An arginine sits between an alanine and a proline on a loop of our target, a thioredoxin from Myxococcota. Facing it is a helical minibinder of 78 residues. The structures are models, and every effect on binding comes from computation, not experiment.

Target: MSIADQLFASPGLTVVDFTAAWCGPCRQLAPVLHEIEQAYAGRARVVEVDTDEEPALAQAFRVTAMPTVVLLRDGREVGRFVGARPKKFVVGVVERALAGDVAIASP

Starting binder: SSLLRRFRKQMRRFMNRLAKQLDNMDEDEVIDAMYDLFEELSESVDRGEREEFREFQEEFEEAKDRILELRRRRRRRS

This is the structural model for those sequences.
């Protein structure tokens, strides 16, 4: 029942928010991800991972900046981004992950 | 430290270029441009440099607020 088990055993799209209580931009991103979870109910879920409570998991995903958002499709990483990005950016990343694109490249 | 000095220099150069383009960018585009730089820098941070990078992130967030305020001021003049 660990968070790691939830991430790797969950079918479909999981949006993992690596966050911390001290992180101002993390607090800015949280409501954006909440809106995403509501808009994509049944197609994507959002999981918060507190990096101070789960340091081994953050290390396994090579999280170095807060927030880092990792997108897992059927337990496999298909994309990620850093920072309190605007909703339009996050929607674009989610749509690419749902379409099966494997990477988010710089423009 | 050398990470902070290097990253501050890269950010300053980037912000000078960004400031020249502000009239052609909406707020979300400025935010994305800033975080694109931050993400690029974060990819070069070694495990032993994490605390130094957290310090840089505070400076980065302040810089982001400053460039957004600069954009707002220029819009008030037009």
């Amino acid at each position: 029942m660990s968070i790691a088990d939830q991430l790797f055993a969950s079918p479909g799209l999981t949006v993992v928010d690596f966050t911390a209580a001290w992180c101002g931009p993390c607090r800015q991103l949280a409501p954006v991800l909440h809106e995403i979870e509501q808009a994509y109910a049944g197609r994507a879920r959002v999981v918060e991972v507190d990096t101070d409570e789960e340091p081994a998991l953050a290390q396994a995903f090579r999280v170095t900046a807060m927030p880092t958002v990792v997108l897992l499709r059927d337990g496999r990483e298909v994309g990620r981004f850093v920072g309190a990005r605007p909703k339009k950016f996050v929607v674009g990343v989610v749509e690419r992950a749902l379409a099966g694109d494997v990477a988010i490249a710089s423009p | 430290s050398s990470l902070l000095r290097r990253f501050r220099k890269q950010m300053r150069r980037f912000m000078n270029r960004l400031a020249k383009q502000l009239d052609n960018m909406d707020e979300d585009e400025v935010i994305d441009a800033m975080y694109d730089l931050f993400e690029e820098l974060s990819e070069s941070v070694d495990r032993g440099e994490r605390e130094e990078f957290r310090e840089f992130q505070e400076e980065f967030e302040e810089a982001k607020d400053r460039i957004l305020e600069l954009r707002r001021r220029r819009r008030r003049r037009s």

Each mutant is compared with the incumbent, the best design so far. Replacements are always in the binder, and the partners they touch belong to the target.

Would K64L mature affinity? Lys64, on the binder's third helix, only grazes Gln28. Prediction: no, affinity stays flat. Leucine makes no lasting contact, and although the binder's Glu39 gains a hydrogen bond to the Val82 backbone, the starting design stays.

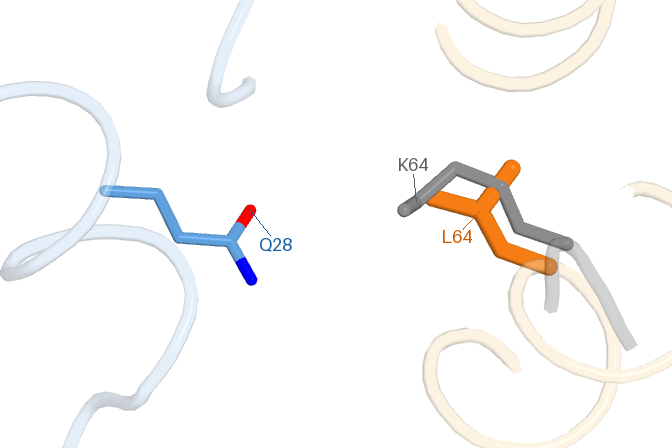
K64L beside Gln28, with the old side chain gray, the new one orange and target residues blue. Throughout, dashed lines are the polar contacts of just the one model drawn; the discussion ignores those that don't recur across predictions.

Does E39I weaken the interaction? Glu39, on the second helix, lies against Phe81 and Val82 and forms a salt bridge with Arg85. Prediction: yes, greatly. Isoleucine merely brushes Arg85, and the binder's Tyr35 loses its Ala84 contact and its backbone hydrogen bond with Arg85. The acid probably holds the arginine in a way that helps its neighbours too.

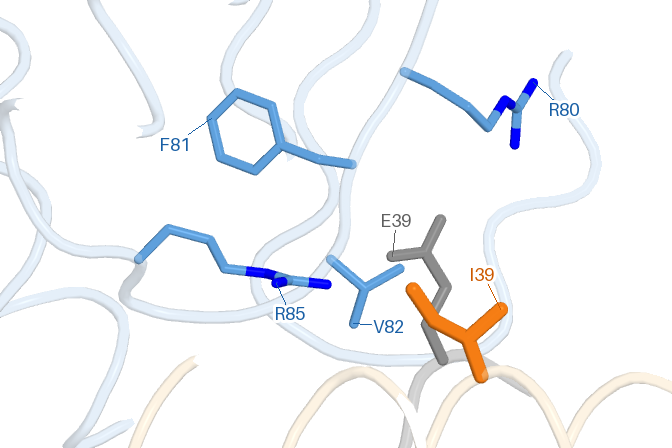
E39I with Arg80, Phe81, Val82 and Arg85.

Does the S42F mutant lose affinity? Ser42, a turn further along, lightly touches Thr64 and Val82. Prediction: yes, affinity is lost. The ring rests on Thr64 and Ala65, and new hydrogen bonds appear elsewhere, but the binder's Arg47 comes close to the target's Arg62. Bulk may shift the binder enough to bring these like charges together.

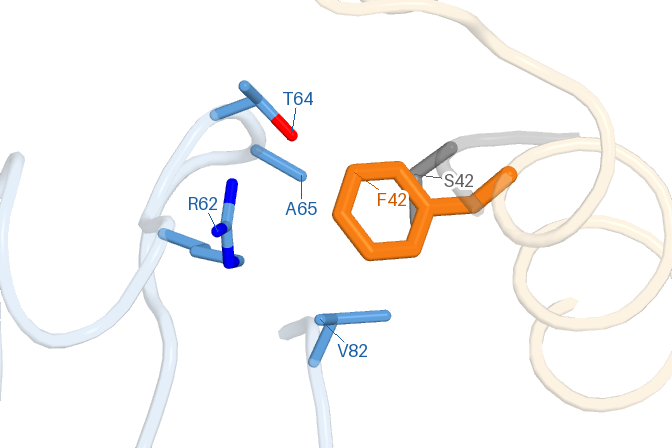
S42F with Arg62, Thr64, Ala65 and Val82.

Would D32N count as affinity maturation? Asp32, on the second helix, makes a salt bridge and a backbone hydrogen bond with Arg85 and leans on Pro86 and Phe89. Prediction: yes, affinity matures, and D32N enters the incumbent. Asparagine trades the salt bridge for a hydrogen bond and keeps the rest. A neutral residue may be cheaper to bury beside proline and phenylalanine, while the binder's Asp36 and Glu39 still pair with the arginine.

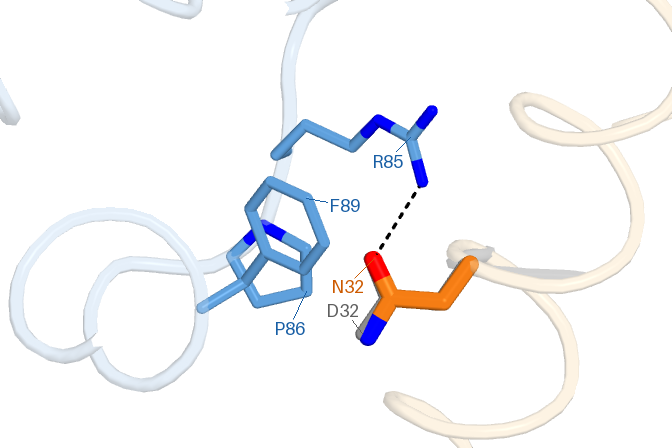
D32N with Arg85, Pro86 and Phe89.

Does N32Q loosen the complex? The new Asn32 has two hydrogen bonds with Arg85 and touches Pro86 and Phe89. Prediction: yes, the interaction weakens. Glutamine keeps the packing but makes neither bond. Perhaps its extra carbon leaves a polar tip poorly paired against a nonpolar patch.

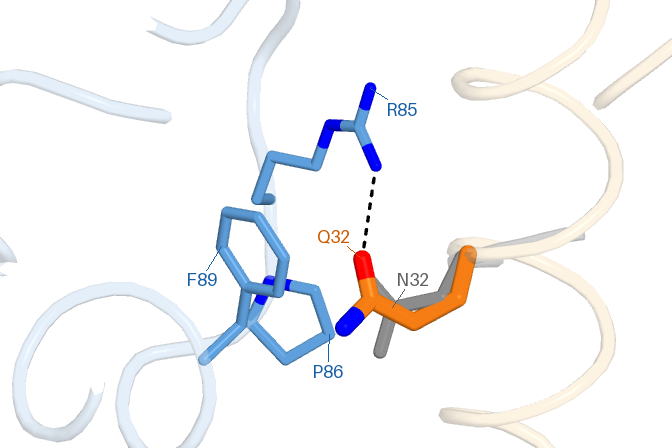
N32Q with Arg85, Pro86 and Phe89.

Does S42I cost affinity? In the incumbent, Ser42 just reaches Thr64 and Ala65. Prediction: no, affinity is preserved, and serine stays. Isoleucine settles against Thr64 and Val82, while the binder's Tyr35 swaps its hydrogen bond with Arg85 for one to the Ala84 backbone. There seems to be room for a side chain smaller than phenylalanine.

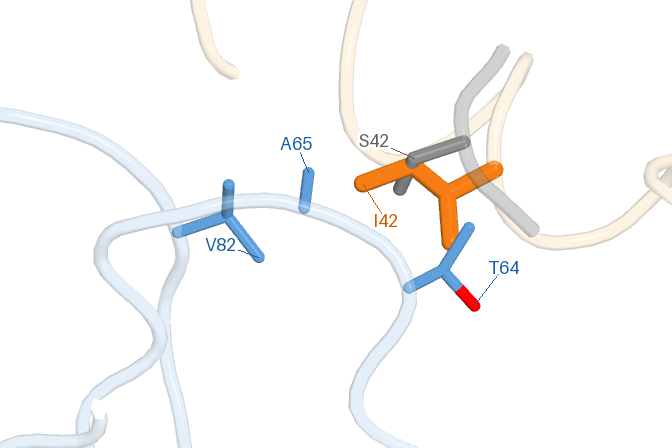
S42I with Thr64, Ala65 and Val82.

Would E43A improve affinity? Glu43, on the second helix, has no stable partner on the target. Prediction: no, affinity stays level. Alanine has none either, and a new backbone hydrogen bond between the binder's Ser42 and Thr64 is not enough to change the incumbent.

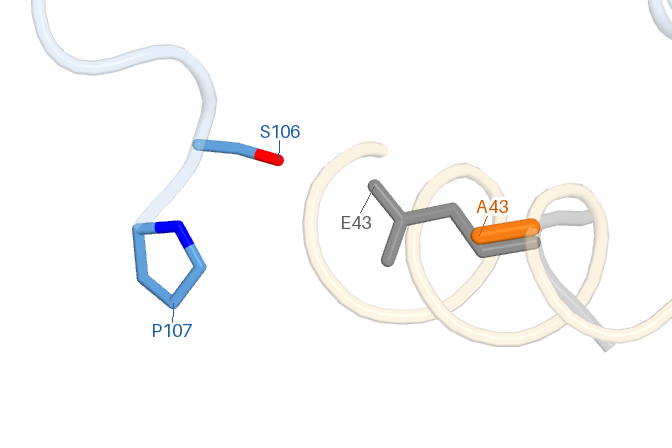
E43A with Ser106 and Pro107.

Does E61Q weaken the interaction? Glu61, on the third helix, rests against Pro25. Prediction: yes, severely. The mutant cannot be placed on the target with confidence. Glutamine has nearly the same shape, which suggests that the charge matters, though the proline contact does not explain why.

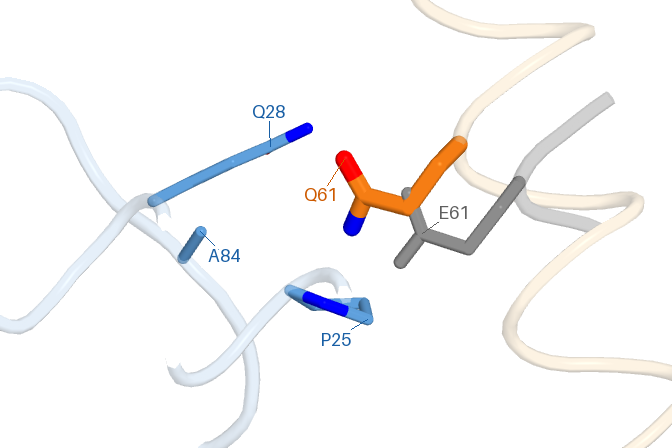
E61Q with Pro25, Gln28 and Ala84.

Does the F38L mutant lose affinity? Phe38, on the second helix, presses against Ala65 and Val82. Prediction: no, it gains affinity, and F38L joins D32N in the incumbent. Leucine keeps only the Ala65 contact. A smaller hydrophobic side chain may let the helices seat more comfortably, so fit can count for more than coverage.

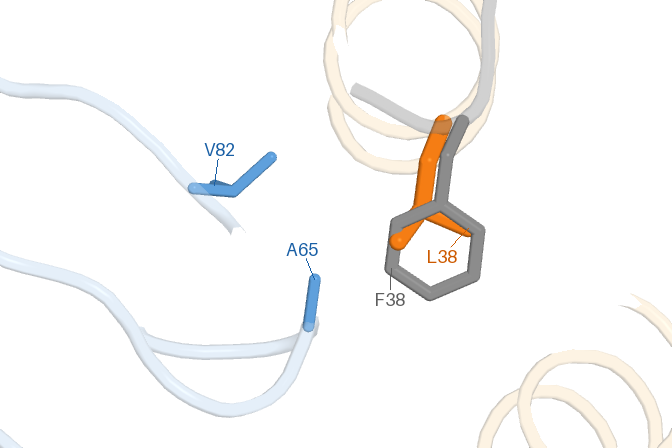
F38L with Ala65 and Val82.

Would R50L be a maturing change? Arg50, on the third helix, skims Gln59, Arg62, Val63 and Thr64. Prediction: no, affinity is about the same, and arginine stays. Leucine packs against Thr64 and the binder's Arg47 reaches Gln59, but these peripheral contacts appear to be worth little.

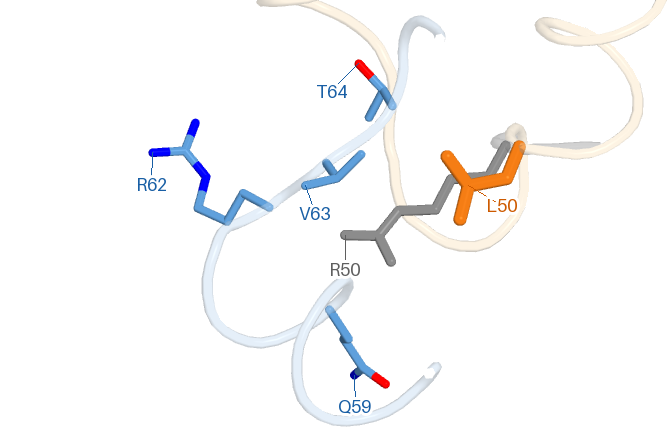
R50L with Gln59, Arg62, Val63 and Thr64.

Does D65E weaken the interaction? Asp65, on the third helix, makes no persistent contact with the target. Prediction: no, the interaction is essentially unaffected. Glutamate keeps the charge and also finds no partner, so the incumbent stands.

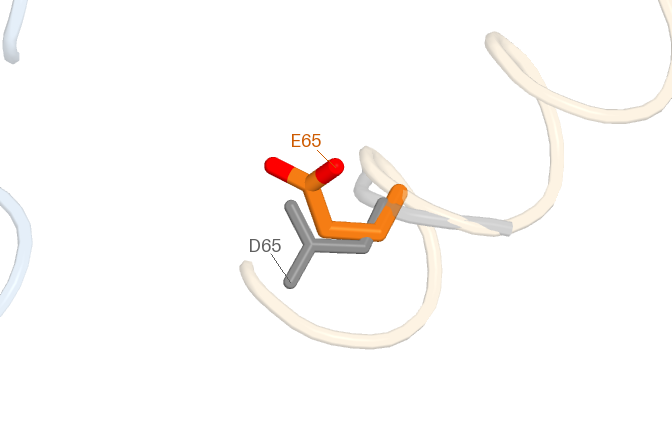
D65E, with no target residue near enough to draw.

Does M15L sacrifice affinity? Met15 lies on the first helix, away from the interface. Prediction: no, affinity holds, and methionine stays. Leucine is equally out of reach, and one hydrophobic residue probably serves the fold much like the other.

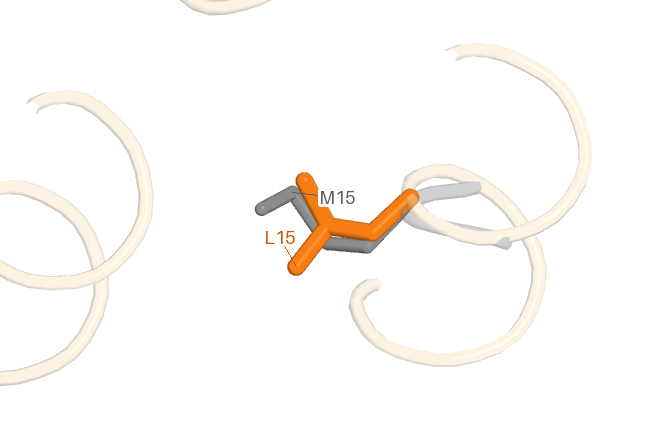
M15L, with no target residue within drawing range.

Would R50F mature affinity? Arg50 still has only glancing contacts with Gln59 and the stretch from Arg62 to Thr64. Prediction: no, affinity stays flat, and the incumbent is retained. Phenylalanine lies against Thr64, as leucine does, suggesting that this edge is indifferent to added hydrophobic surface.

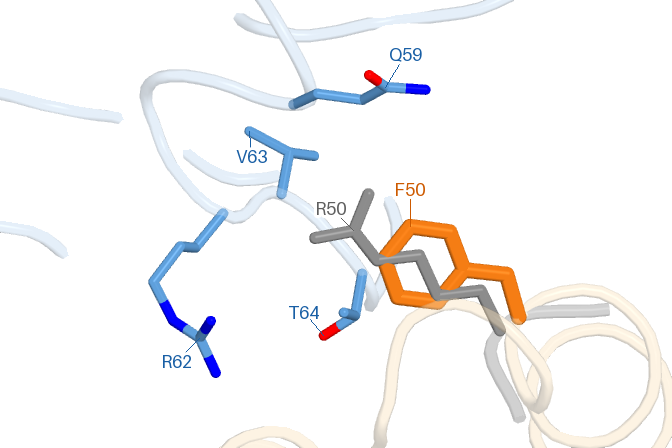
R50F with Gln59, Arg62, Val63 and Thr64.

Does Y35R loosen the complex? Tyr35, on the second helix, covers Gly83, Ala84 and Arg85 and shares a backbone hydrogen bond with the last of these. Prediction: yes, drastically. No reliable bound arrangement emerges. The likely trouble is both the loss of a flat ring along the loop and the arrival of a positive charge beside Arg85.

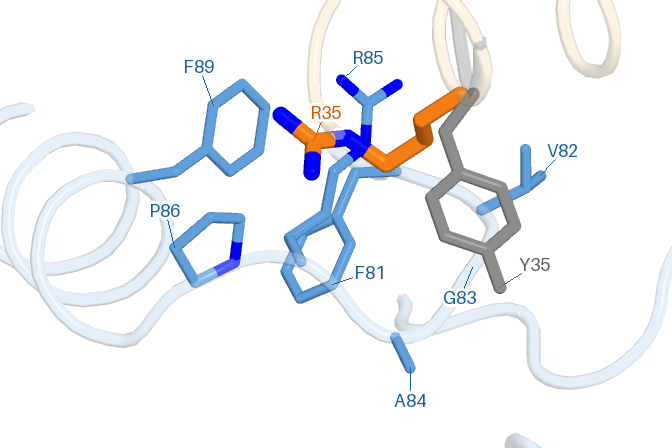
Y35R laid onto the incumbent's pose, with the target's Phe81 through Pro86 and Phe89.

Does the Q57I mutant lose affinity? Gln57, on the third helix, hydrogen-bonds to the backbone of Met66. Prediction: yes, affinity falls. Isoleucine touches Ala65 but cannot make that bond, and the binder's Leu38 and Val45 lose their contacts with Ala65 and Thr64, respectively. A branched side chain seems to fit poorly where the slender amide reaches in.

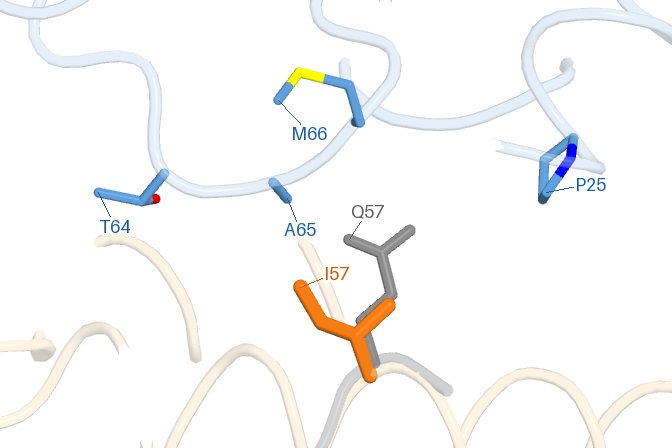
Q57I with Pro25, Thr64, Ala65 and Met66.

Would S42G raise affinity? Ser42 now sits against Thr64. Prediction: no, affinity hardly moves, and serine stays. Glycine makes a backbone hydrogen bond with Thr64, so the serine side chain appears dispensable.

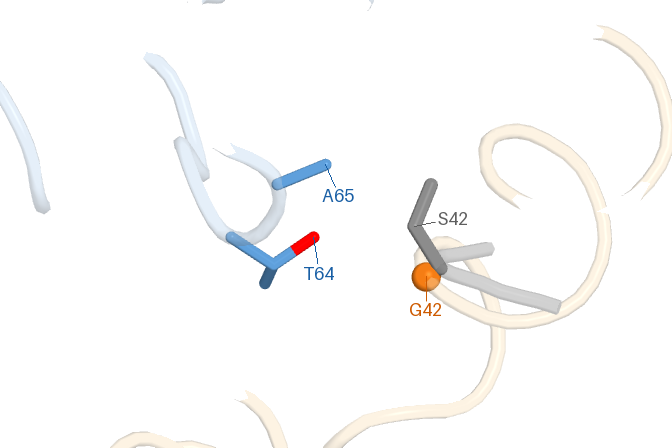
S42G with Thr64 and Ala65.

Does N32M weaken the interaction? Asn32 retains its two hydrogen bonds with Arg85 and its contacts with Pro86 and Phe89. Prediction: no, the interaction is essentially unchanged, and asparagine stays. Methionine gives up both bonds but packs against all three residues. Hydrophobic contact may repay the loss in a way that polar glutamine cannot.

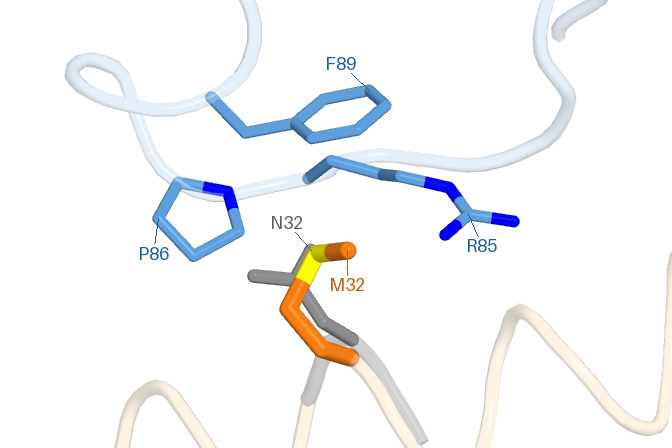
N32M with Arg85, Pro86 and Phe89.

Does Q57Y cost affinity? Gln57 again offers its hydrogen bond to the Met66 backbone. Prediction: yes, a great deal is lost. Tyrosine also bonds to that backbone and adds contact with Pro25, so the contacts alone do not explain the drop. As with isoleucine, shape may be the problem: the bond is probably useful only from a side chain that fits.

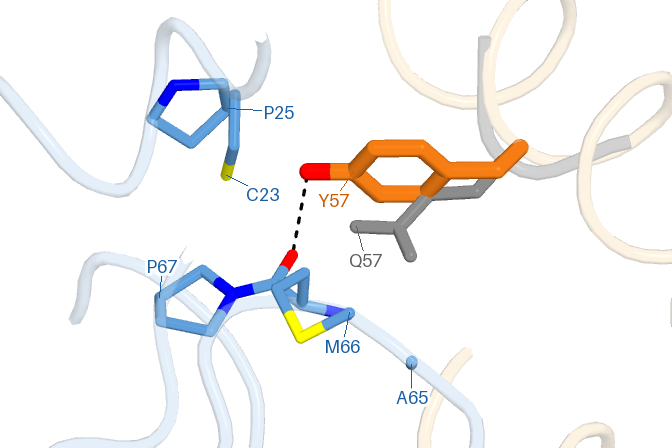
Q57Y with Cys23, Pro25, Ala65, Met66 and Pro67.

Would N32I be considered affinity-maturing? Asn32 bonds to Arg85 while resting on Pro86 and Phe89. Prediction: no, affinity stays flat, and the incumbent remains. Isoleucine keeps only the Pro86 and Phe89 packing, as glutamine does, yet without the penalty. That supports the idea that this patch accepts a nonpolar side chain in place of a well-paired amide.

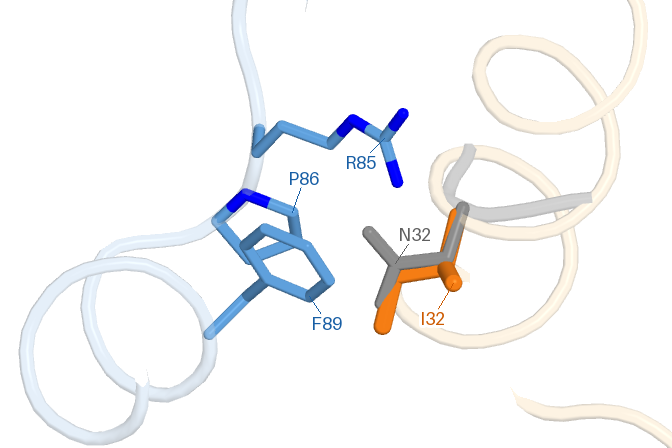
N32I with Arg85, Pro86 and Phe89.

The best design overall is D32N/F38L, with a confidently modelled interface and far stronger predicted binding than the start.

Its sequence: SSLLRRFRKQMRRFMNRLAKQLDNMDEDEVINAMYDLLEELSESVDRGEREEFREFQEEFEEAKDRILELRRRRRRRS

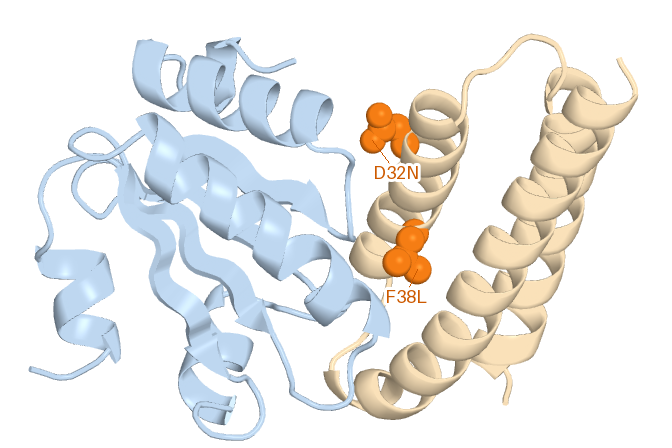
The final complex, with the target pale blue, the binder pale orange and the side chains changed by D32N/F38L as orange spheres.

So what does this target want? The predictions favor a second helix built around the target's Arg85, with the binder's Tyr35 lying along the loop and Glu39 supplying a salt bridge. The binder's Asp36 supplies another, though it goes untested. Against the target's Pro86 and Phe89, binder position 32 does well with asparagine, methionine or isoleucine, and less well with aspartate or glutamine. At position 38, leucine is preferred to phenylalanine. On the third helix, the predictions favor Gln57 for reaching the target's Met66 backbone and Glu61 beside its Pro25.

They discourage arginine at binder position 35, removal of the acid at 39 or 61, phenylalanine at 42, and branched or aromatic replacements at 57. The changes tried at 15, 43, 50, 64 and 65 leave predicted binding much as it is.